A binder for this site on the bacterial protein sll1483 faces a mixed chemical problem: mostly helical surface, with greasy side chains to cover and charged ones close by that cost energy to strip of water. All structures and binding outcomes here are computed, and none has been tested experimentally.

The target sequence is: MKTAARIVAFTALTGFALGMPTVAMAEMETTEKSAVVSQAATDSAMTIVEVAAGNETFSTLVAAVKAADLVEALSAEGPFTVFAPTNDAFAALPAGTVESLLLPENKDKLVKILTYHVVPGKITAAQVQSGEVASLAGEALTFKVKDGKVKVNKATVISADVDASNGVIHVIDQVILPPM

The starting binder, a three-helix miniprotein, is: DNNIIDSANSGLNAVLIKYDEKEKNGKLSDDDKEKFIKIIILHIKIIGAYKKGKIDDAEELYEEFLDIAEEFLSD

Here is the predicted structure of the unmutated complex.
């Protein structure tokens, strides 16, 4: 009721539709805004972070990367393989987990968790073999490949081979936590 | 019944775009960073509450999320 009215108002404020009333939204003063920004977002020169930022399904991951000051590190030449959890994957963590990691005193732990999702080198889904691979955090990830399905630790790759200029992204359904 | 989830995802994305704009223009304050952290936490809590069927809780969290996000975006 009140929340529904605020959803509509907030969508209009952001200048972005949720797939419902896009046509009914007030246009910003520039009608070219979508053409310029959205076309740039499909540029093949986009880094892993830029590709992730172009998809709202990774908005929590991108926000965590910014909070950890990792944008520059993950924008390096690489190549990198990033296992990117969805927003749903982050929400499935025990209550208070991300809240604790975002405290300034826990920044090193946040960095370790995020870099545990990163493997040096470009590993496509076809190249993944069952076994252990070192992460950027130093601890190993365990790959399991069966019937074309890839698991990384307990997480399942739900969309693979999202290409970026400095590597590749594989979408996963759970946040993977290093041994602590 | 994905309206609150879809809006929260789009809202965090809008905040990320504004964050980049403020950072590039040298206008990203410590207060902005504090709001940003609160927005991230609320976003995760909204999705979690909604997925557990706690819709009233998710709506309360969403109202708080919007209040802070609107402040962040209006600078």
């Amino acid at each position: 009721m009140k929340t529904a009215a605020r959803i509509v108002a907030f969508t209009a404020l952001t200048g972005f539709a949720l797939g419902m009333p896009t046509v009914a939204m007030a246009e910003m003063e520039t009608t070219e805004k979508s053409a310029v920004v959205s076309q740039a977002a499909t540029d093949s020169a986009m880094t892993i972070v830029e590709v992730a930022a172009g998809n709202e399904t990774f908005s929590t991951l991108v926000a965590a990367v910014k909070a950890a000051d990792l944008v520059e590190a993950l924008s390096a030449e690489g190549p990198f393989t990033v296992f990117a959890p969805t927003n749903d994957a982050f929400a499935a963590l025990p209550a208070g987990t991300v809240e604790s990691l975002l405290l300034p005193e826990n920044k090193d732990k946040l960095v370790k968790i995020l870099t545990y999702h990163v493997v040096p080198g470009k590993i496509t889904a076809a190249q993944v073999q069952s076994g252990e691979v070192a992460s950027l955090a130093g601890e190993a990830l365990t790959f399991k490949v069966k019937d074309g399905k890839v698991k990384v630790n307990k997480a399942t790759v739900i969309s693979a081979d999202v290409d970026a200029s400095n590597g590749v992204i594989h979408v996963i359904d759970q946040v993977i936590l290093p041994p602590m | 019944d994905n309206n609150i989830i879809d809006s929260a995802n789009s809202g965090l994305n809008a905040v990320l775009i504004k964050y980049d704009e403020k950072e590039k223009n040298g206008k990203l304050s410590d207060d902005d960073k504090e709001k940003f952290i609160k927005i991230i936490i609320l976003h995760i809590k909204i999705i979690g509450a909604y997925k557990k069927g706690k819709i009233d809780d998710a709506e309360e969290l969403y109202e708080e999320f919007l209040d802070i996000a609107e402040e962040f975006l209006s600078d």

Each trial alters the best design so far and is compared with it.

If we introduce S7M and N13M, does predicted binding go down? No, it goes up, and both substitutions are kept. In the binder's first helix, Met7 inherits serine's contact with target Ile7. Asn13 touched only target Glu56, whereas Met13 spreads across Gly54, Asn55, Glu56 and Ser59. Wider coverage may help, though neither substitution is tested alone.

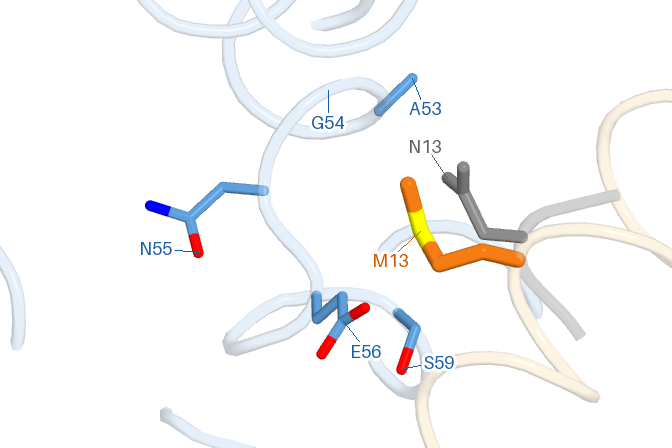
N13M beside target Gly54, Asn55, Glu56 and Ser59, with the old side chain gray, the new one orange and target residues blue. These views use one predicted model apiece and draw its polar contacts as dashes; some don't hold up in repeat predictions, and the text doesn't count them.

Do F36W and E70D make the modelled binder stickier? No, far less sticky. Binder Phe36, in the second helix, rested on target Ala63 and Lys66, while Glu70, in the third, paired with target Arg6. The variant has no reliable placement, so tryptophan's bulk and aspartate's shorter reach are only suspects.

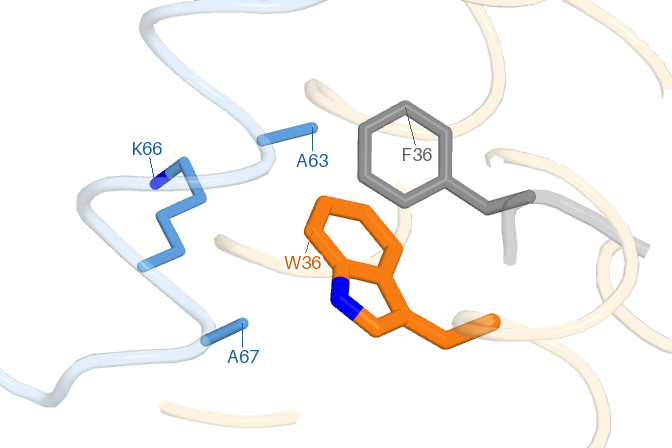
F36W with target Ala63, Lys66 and Ala67.

How would you characterise the effect of E21R? Unfavourable: predicted binding suffers. Binder Glu21 only grazed target Ala17, and arginine hydrogen-bonds to that residue's backbone. Elsewhere, small gains accompany binder Ile44's loss of target Ala91. These contacts do not explain the decline.

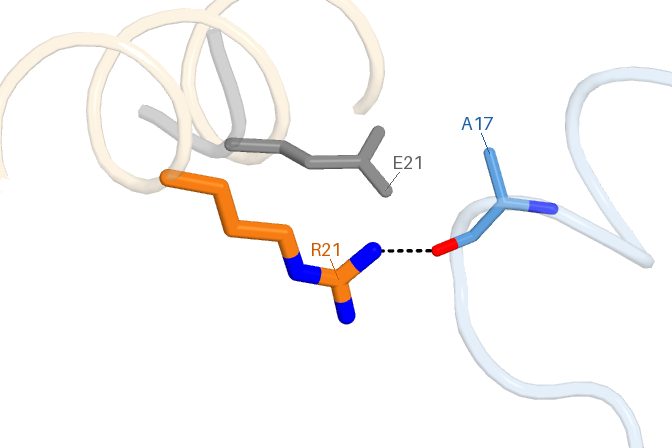
E21R with target Ala17.

Does I37R impair binding in the model? No, it improves binding and is carried forward. Binder Ile37 lay against target Leu102. Arginine keeps that contact, reaches Pro104 and hydrogen-bonds to the Leu102 backbone. Its long, partly greasy side chain seems to suit this helix-to-loop junction.

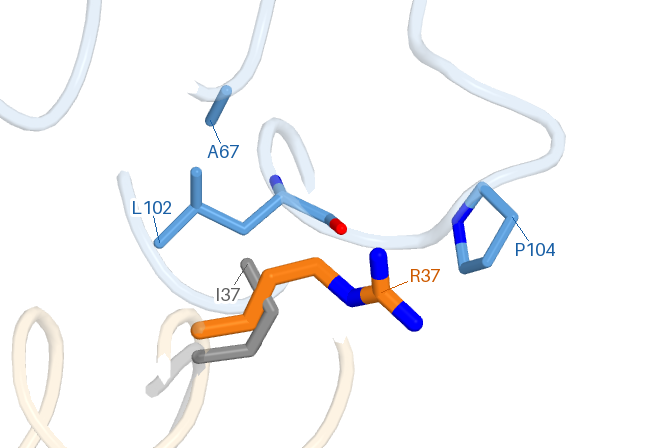
I37R with target Ala67, Leu102 and Pro104.

Does the variant with Y19D and K24V retain, exceed or fall short of the predicted binding of the best design so far? It falls short. Binder Tyr19 leaned on target Lys66, and aspartate forms a salt bridge there instead. Position 24 makes no lasting contact either way. An exposed ion pair may not repay the lost ring, though valine could also be responsible.

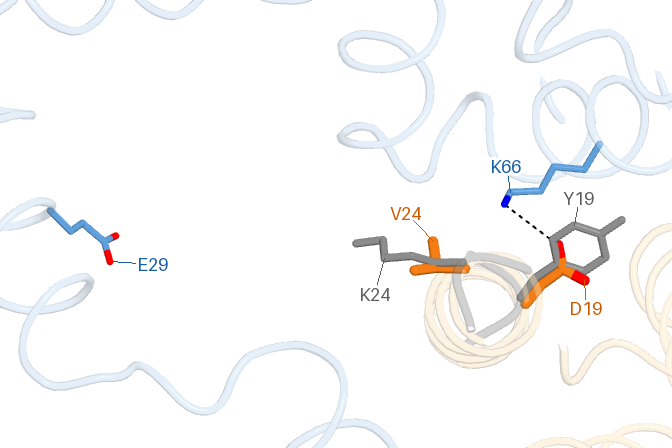
Y19D and K24V with target Glu29 and Lys66.

If we introduce Y19A and I47T, does computed binding go down? Yes, it drops. Binder Ala19 loses target Lys66, and Thr47 keeps target Ala91 but gives up isoleucine's contact with Asn87. Both smaller side chains cover less surface, so either could explain the loss.

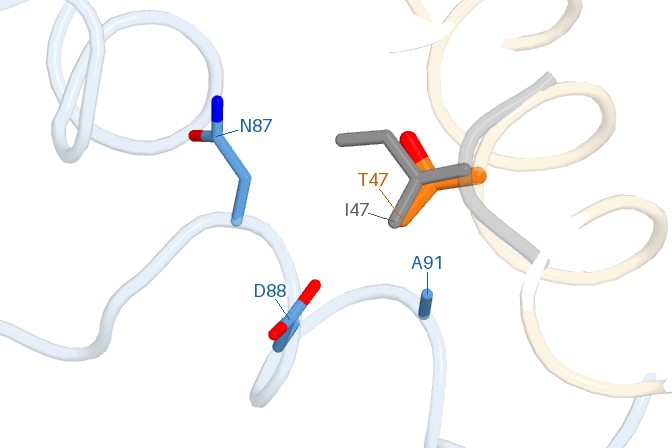
I47T with target Asn87, Asp88 and Ala91.

Do L16F and I47M make the binder stickier? No, it is predicted to be much less sticky, with no dependable docked structure. Binder Leu16 sat among target Ser59, Val62, Ala63 and Lys66, where a rigid ring may not fit. Methionine at 47 could also disturb the packing against target Asn87 and Ala91.

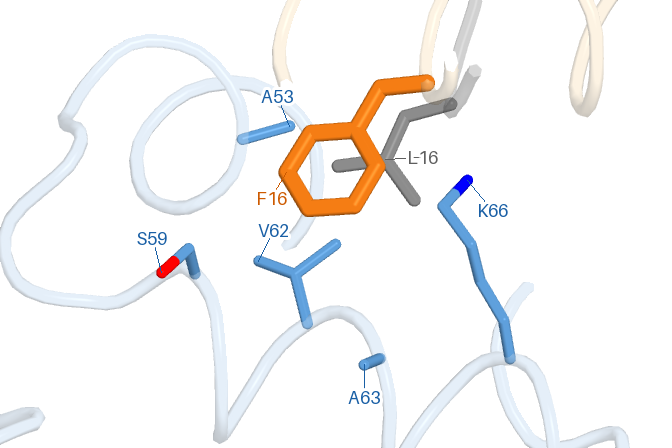
L16F with target Ser59, Val62, Ala63 and Lys66.

What is the effect of S10K and E63K? Neutral: predicted binding is essentially unaltered. The binder gives up hydrogen bonds from Ser10 to target Glu56 and from Glu63 to target Thr3, and neither lysine finds a firm partner. Water may replace such bonds cheaply.

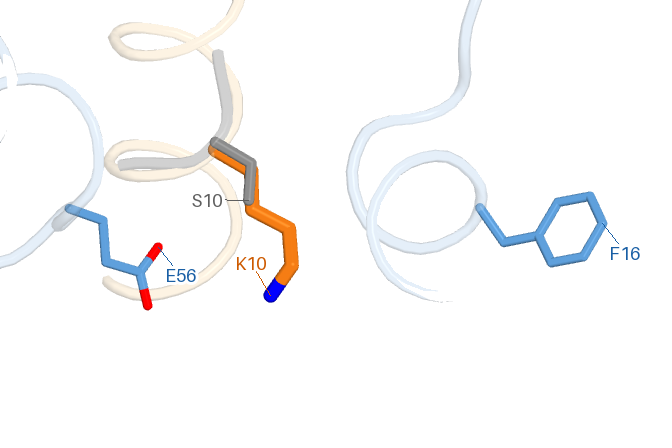
S10K with target Phe16 and Glu56.

Do M13Y and L16F impair modelled binding? Yes, severely. Binder Met13 covered target Glu56 and Ser59, beside Leu16's seat on the adjoining target helix. Two rings here may crowd the interface, but without a trustworthy placement that remains a guess.

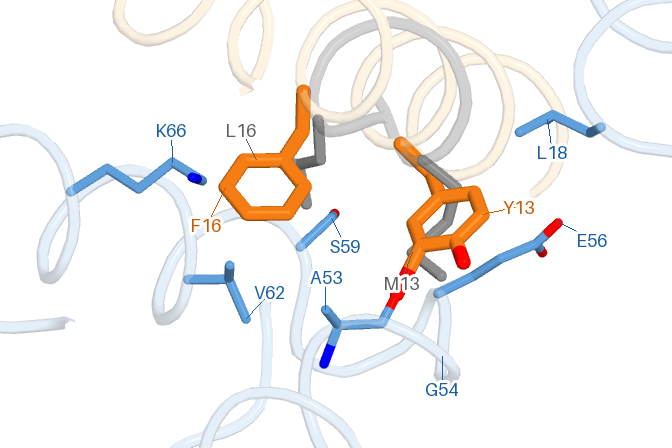
M13Y and L16F with target Glu56, Ser59, Val62 and Lys66.

Does L73M retain, exceed or fall short of the expected binding of the best design so far? It retains it, so Leu73 stays. Near the binder's C terminus, methionine meets target Phe10 just as leucine did, suggesting that either greasy side chain serves.

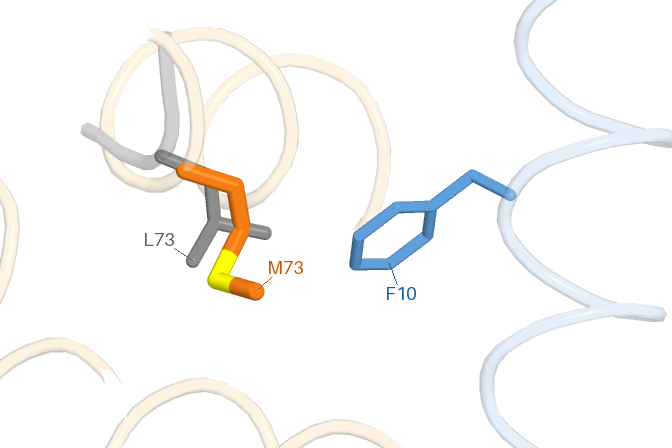
L73M with target Phe10.

If we introduce D6E and E63N, does predicted binding go down? No, it holds steady, and neither is adopted. Binder position 6 has no lasting contact with either acid. Asn63 preserves glutamate's hydrogen bond to target Thr3, so the negative charge appears unnecessary.

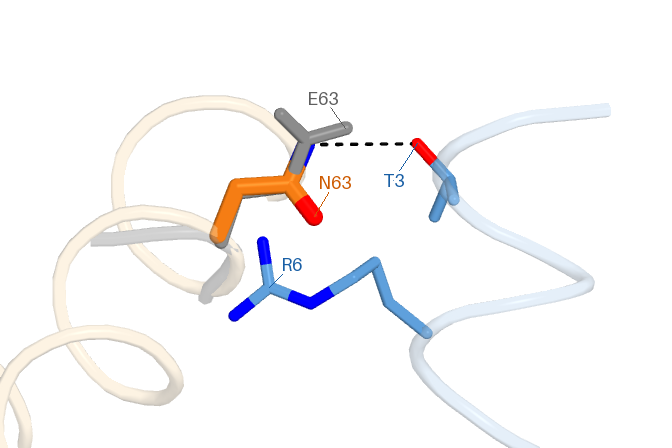
E63N with target Thr3 and Arg6.

Does E70Q make the modelled binder stickier? No, it is about equally sticky. Binder Glu70 paired with target Arg6 and lay against Phe10, while glutamine merely brushes target Leu13. The salt bridge seems dispensable, perhaps because binder Asp67 also pairs with Arg6.

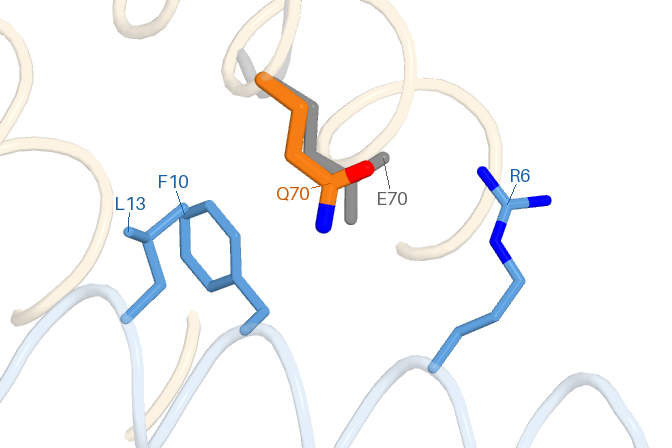
E70Q with target Arg6, Phe10 and Leu13.

How would you characterise L12Y? Strongly unfavourable: predicted binding suffers, and no convincing complex emerges. Binder Leu12 rested against target Ser59. A large aromatic ring probably lacks room so close to the target helix.

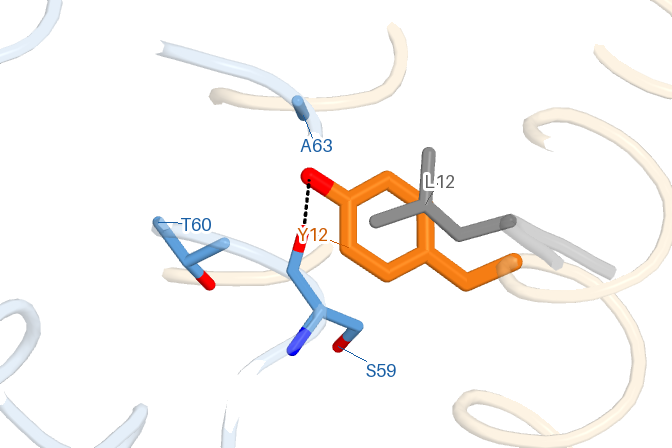
L12Y with target Ser59, Thr60 and Ala63.

Does H43T impair computed binding? Yes, badly. Binder His43, in the second helix, hydrogen-bonded to target Thr60 and lay against Asn87. Threonine scarcely reaches Thr60. Although it can also form hydrogen bonds, it seems too short to span these polar residues.

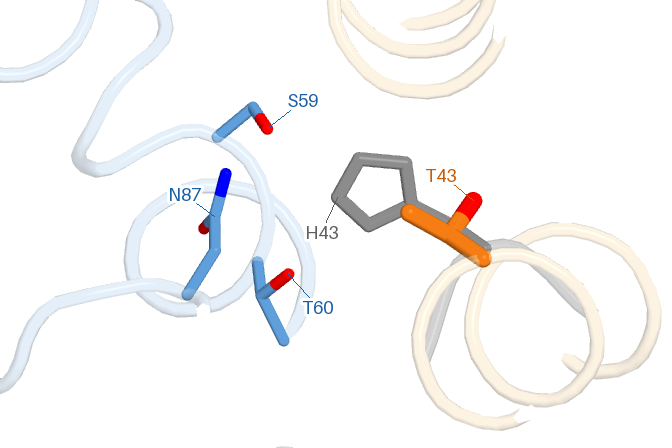
H43T with target Ser59, Thr60 and Asn87.

Does the variant with L16F and E63S retain, exceed or fall short of the predicted binding of the best design so far? It falls far short and cannot be placed reliably. Binder Glu63 bonded to target Thr3, but earlier replacements there were tolerated. Suspicion therefore falls on Phe16, which has now accompanied three collapses, and its fit against target Val62 and Ala63.

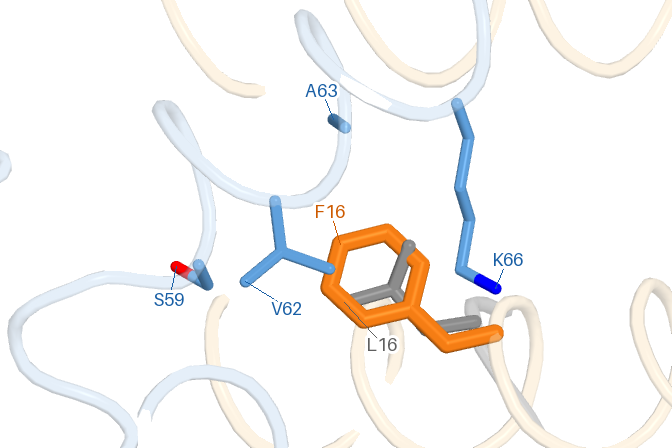
L16F with target Ser59, Val62, Ala63 and Lys66.

If we introduce S10R and I44T, does predicted binding go down? No, it goes up, and both are kept. Binder Arg10 only skims target Glu56, losing serine's hydrogen bond. Thr44 keeps target Val98 but drops isoleucine's contacts with Thr60 and Ala91. Binder Arg37 also loses its bond to the target backbone. The contacts leave this gain unexplained, and neither substitution can be credited alone.

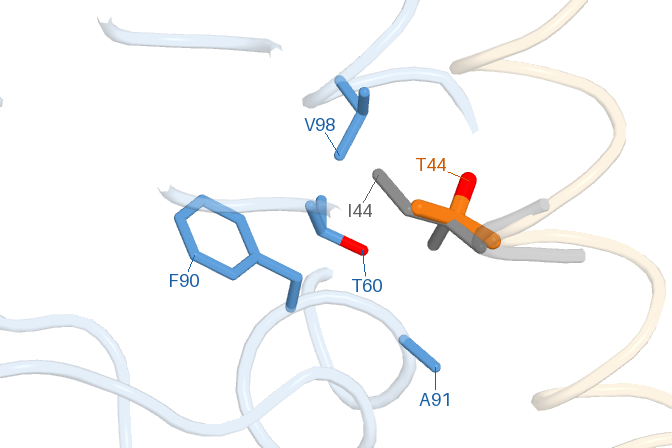
I44T with target Thr60, Phe90, Ala91 and Val98.

Do L12T and L66W make the modelled binder stickier? No, far less sticky. Binder Thr12 still meets target Ser59, while Trp66 keeps target Phe10 but loses leucine's contact with Arg6. Binder Arg10 gains a salt bridge to target Glu56, yet Met13, Phe36 and Arg37 lose target Ser59, Lys66 and Pro104, respectively. Such scattered changes suggest that the whole binder shifts.

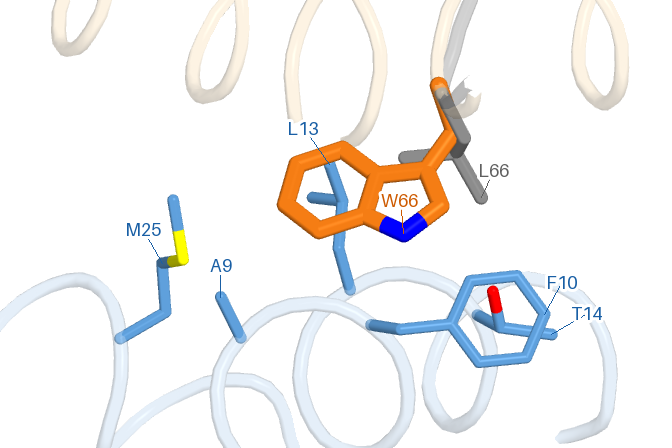
L66W with target Phe10, Leu13 and Thr14, the old binder laid onto the new pose.

What is the effect of R37N? Very unfavourable: predicted binding suffers greatly. Asparagine at binder position 37 touches target Leu102 and hydrogen-bonds to its backbone, but loses arginine's contact with Pro104. Length and packing thus seem to matter more here than the hydrogen bond.

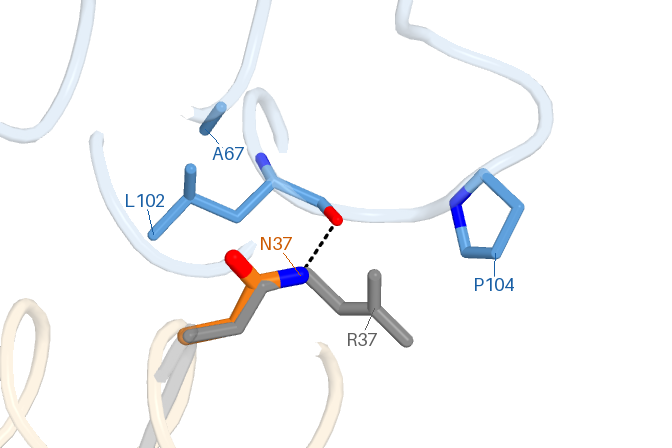
R37N with target Ala67, Leu102 and Pro104.

The best design overall carries S7M, S10R, N13M, I37R and I44T. Its interface is confidently modelled, and it is predicted to bind far better than the starting binder.

Its sequence is: DNNIIDMANRGLMAVLIKYDEKEKNGKLSDDDKEKFRKIIILHTKIIGAYKKGKIDDAEELYEEFLDIAEEFLSD

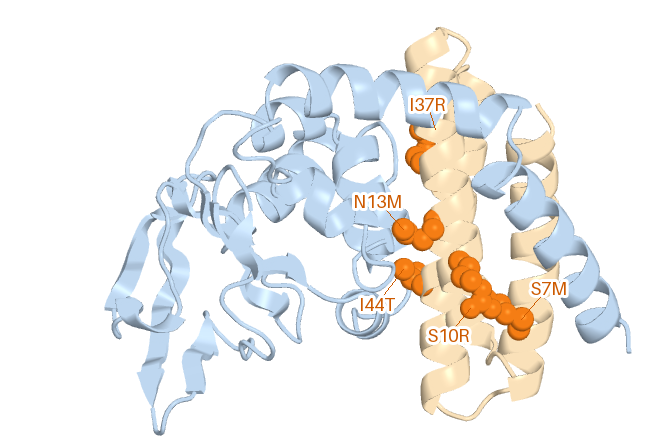
The final complex, with the target pale blue, the binder pale orange and side chains that differ from the start as orange spheres.

The predictions favour a binder that covers the target helix from Ser59 to Lys66 with moderately sized greasy side chains: leucine at binder positions 12 and 16, with Met13 alongside. They favour histidine at 43, spanning target Thr60 and Asn87, and a long arginine at 37, reaching target Leu102 and Pro104. Binder Tyr19 and Phe36 on target Lys66, Ile47 on Ala91 and Leu66 on Phe10 also look worth keeping, though each was changed only in pairs. Binder positions 10, 63 and 73 appear more forgiving, as does the charge at 70.

The predictions disfavour aromatic rings at 12 and probably 16, and short polar side chains at 37 and 43. They also caution against trading close packing for a new hydrogen bond or salt bridge.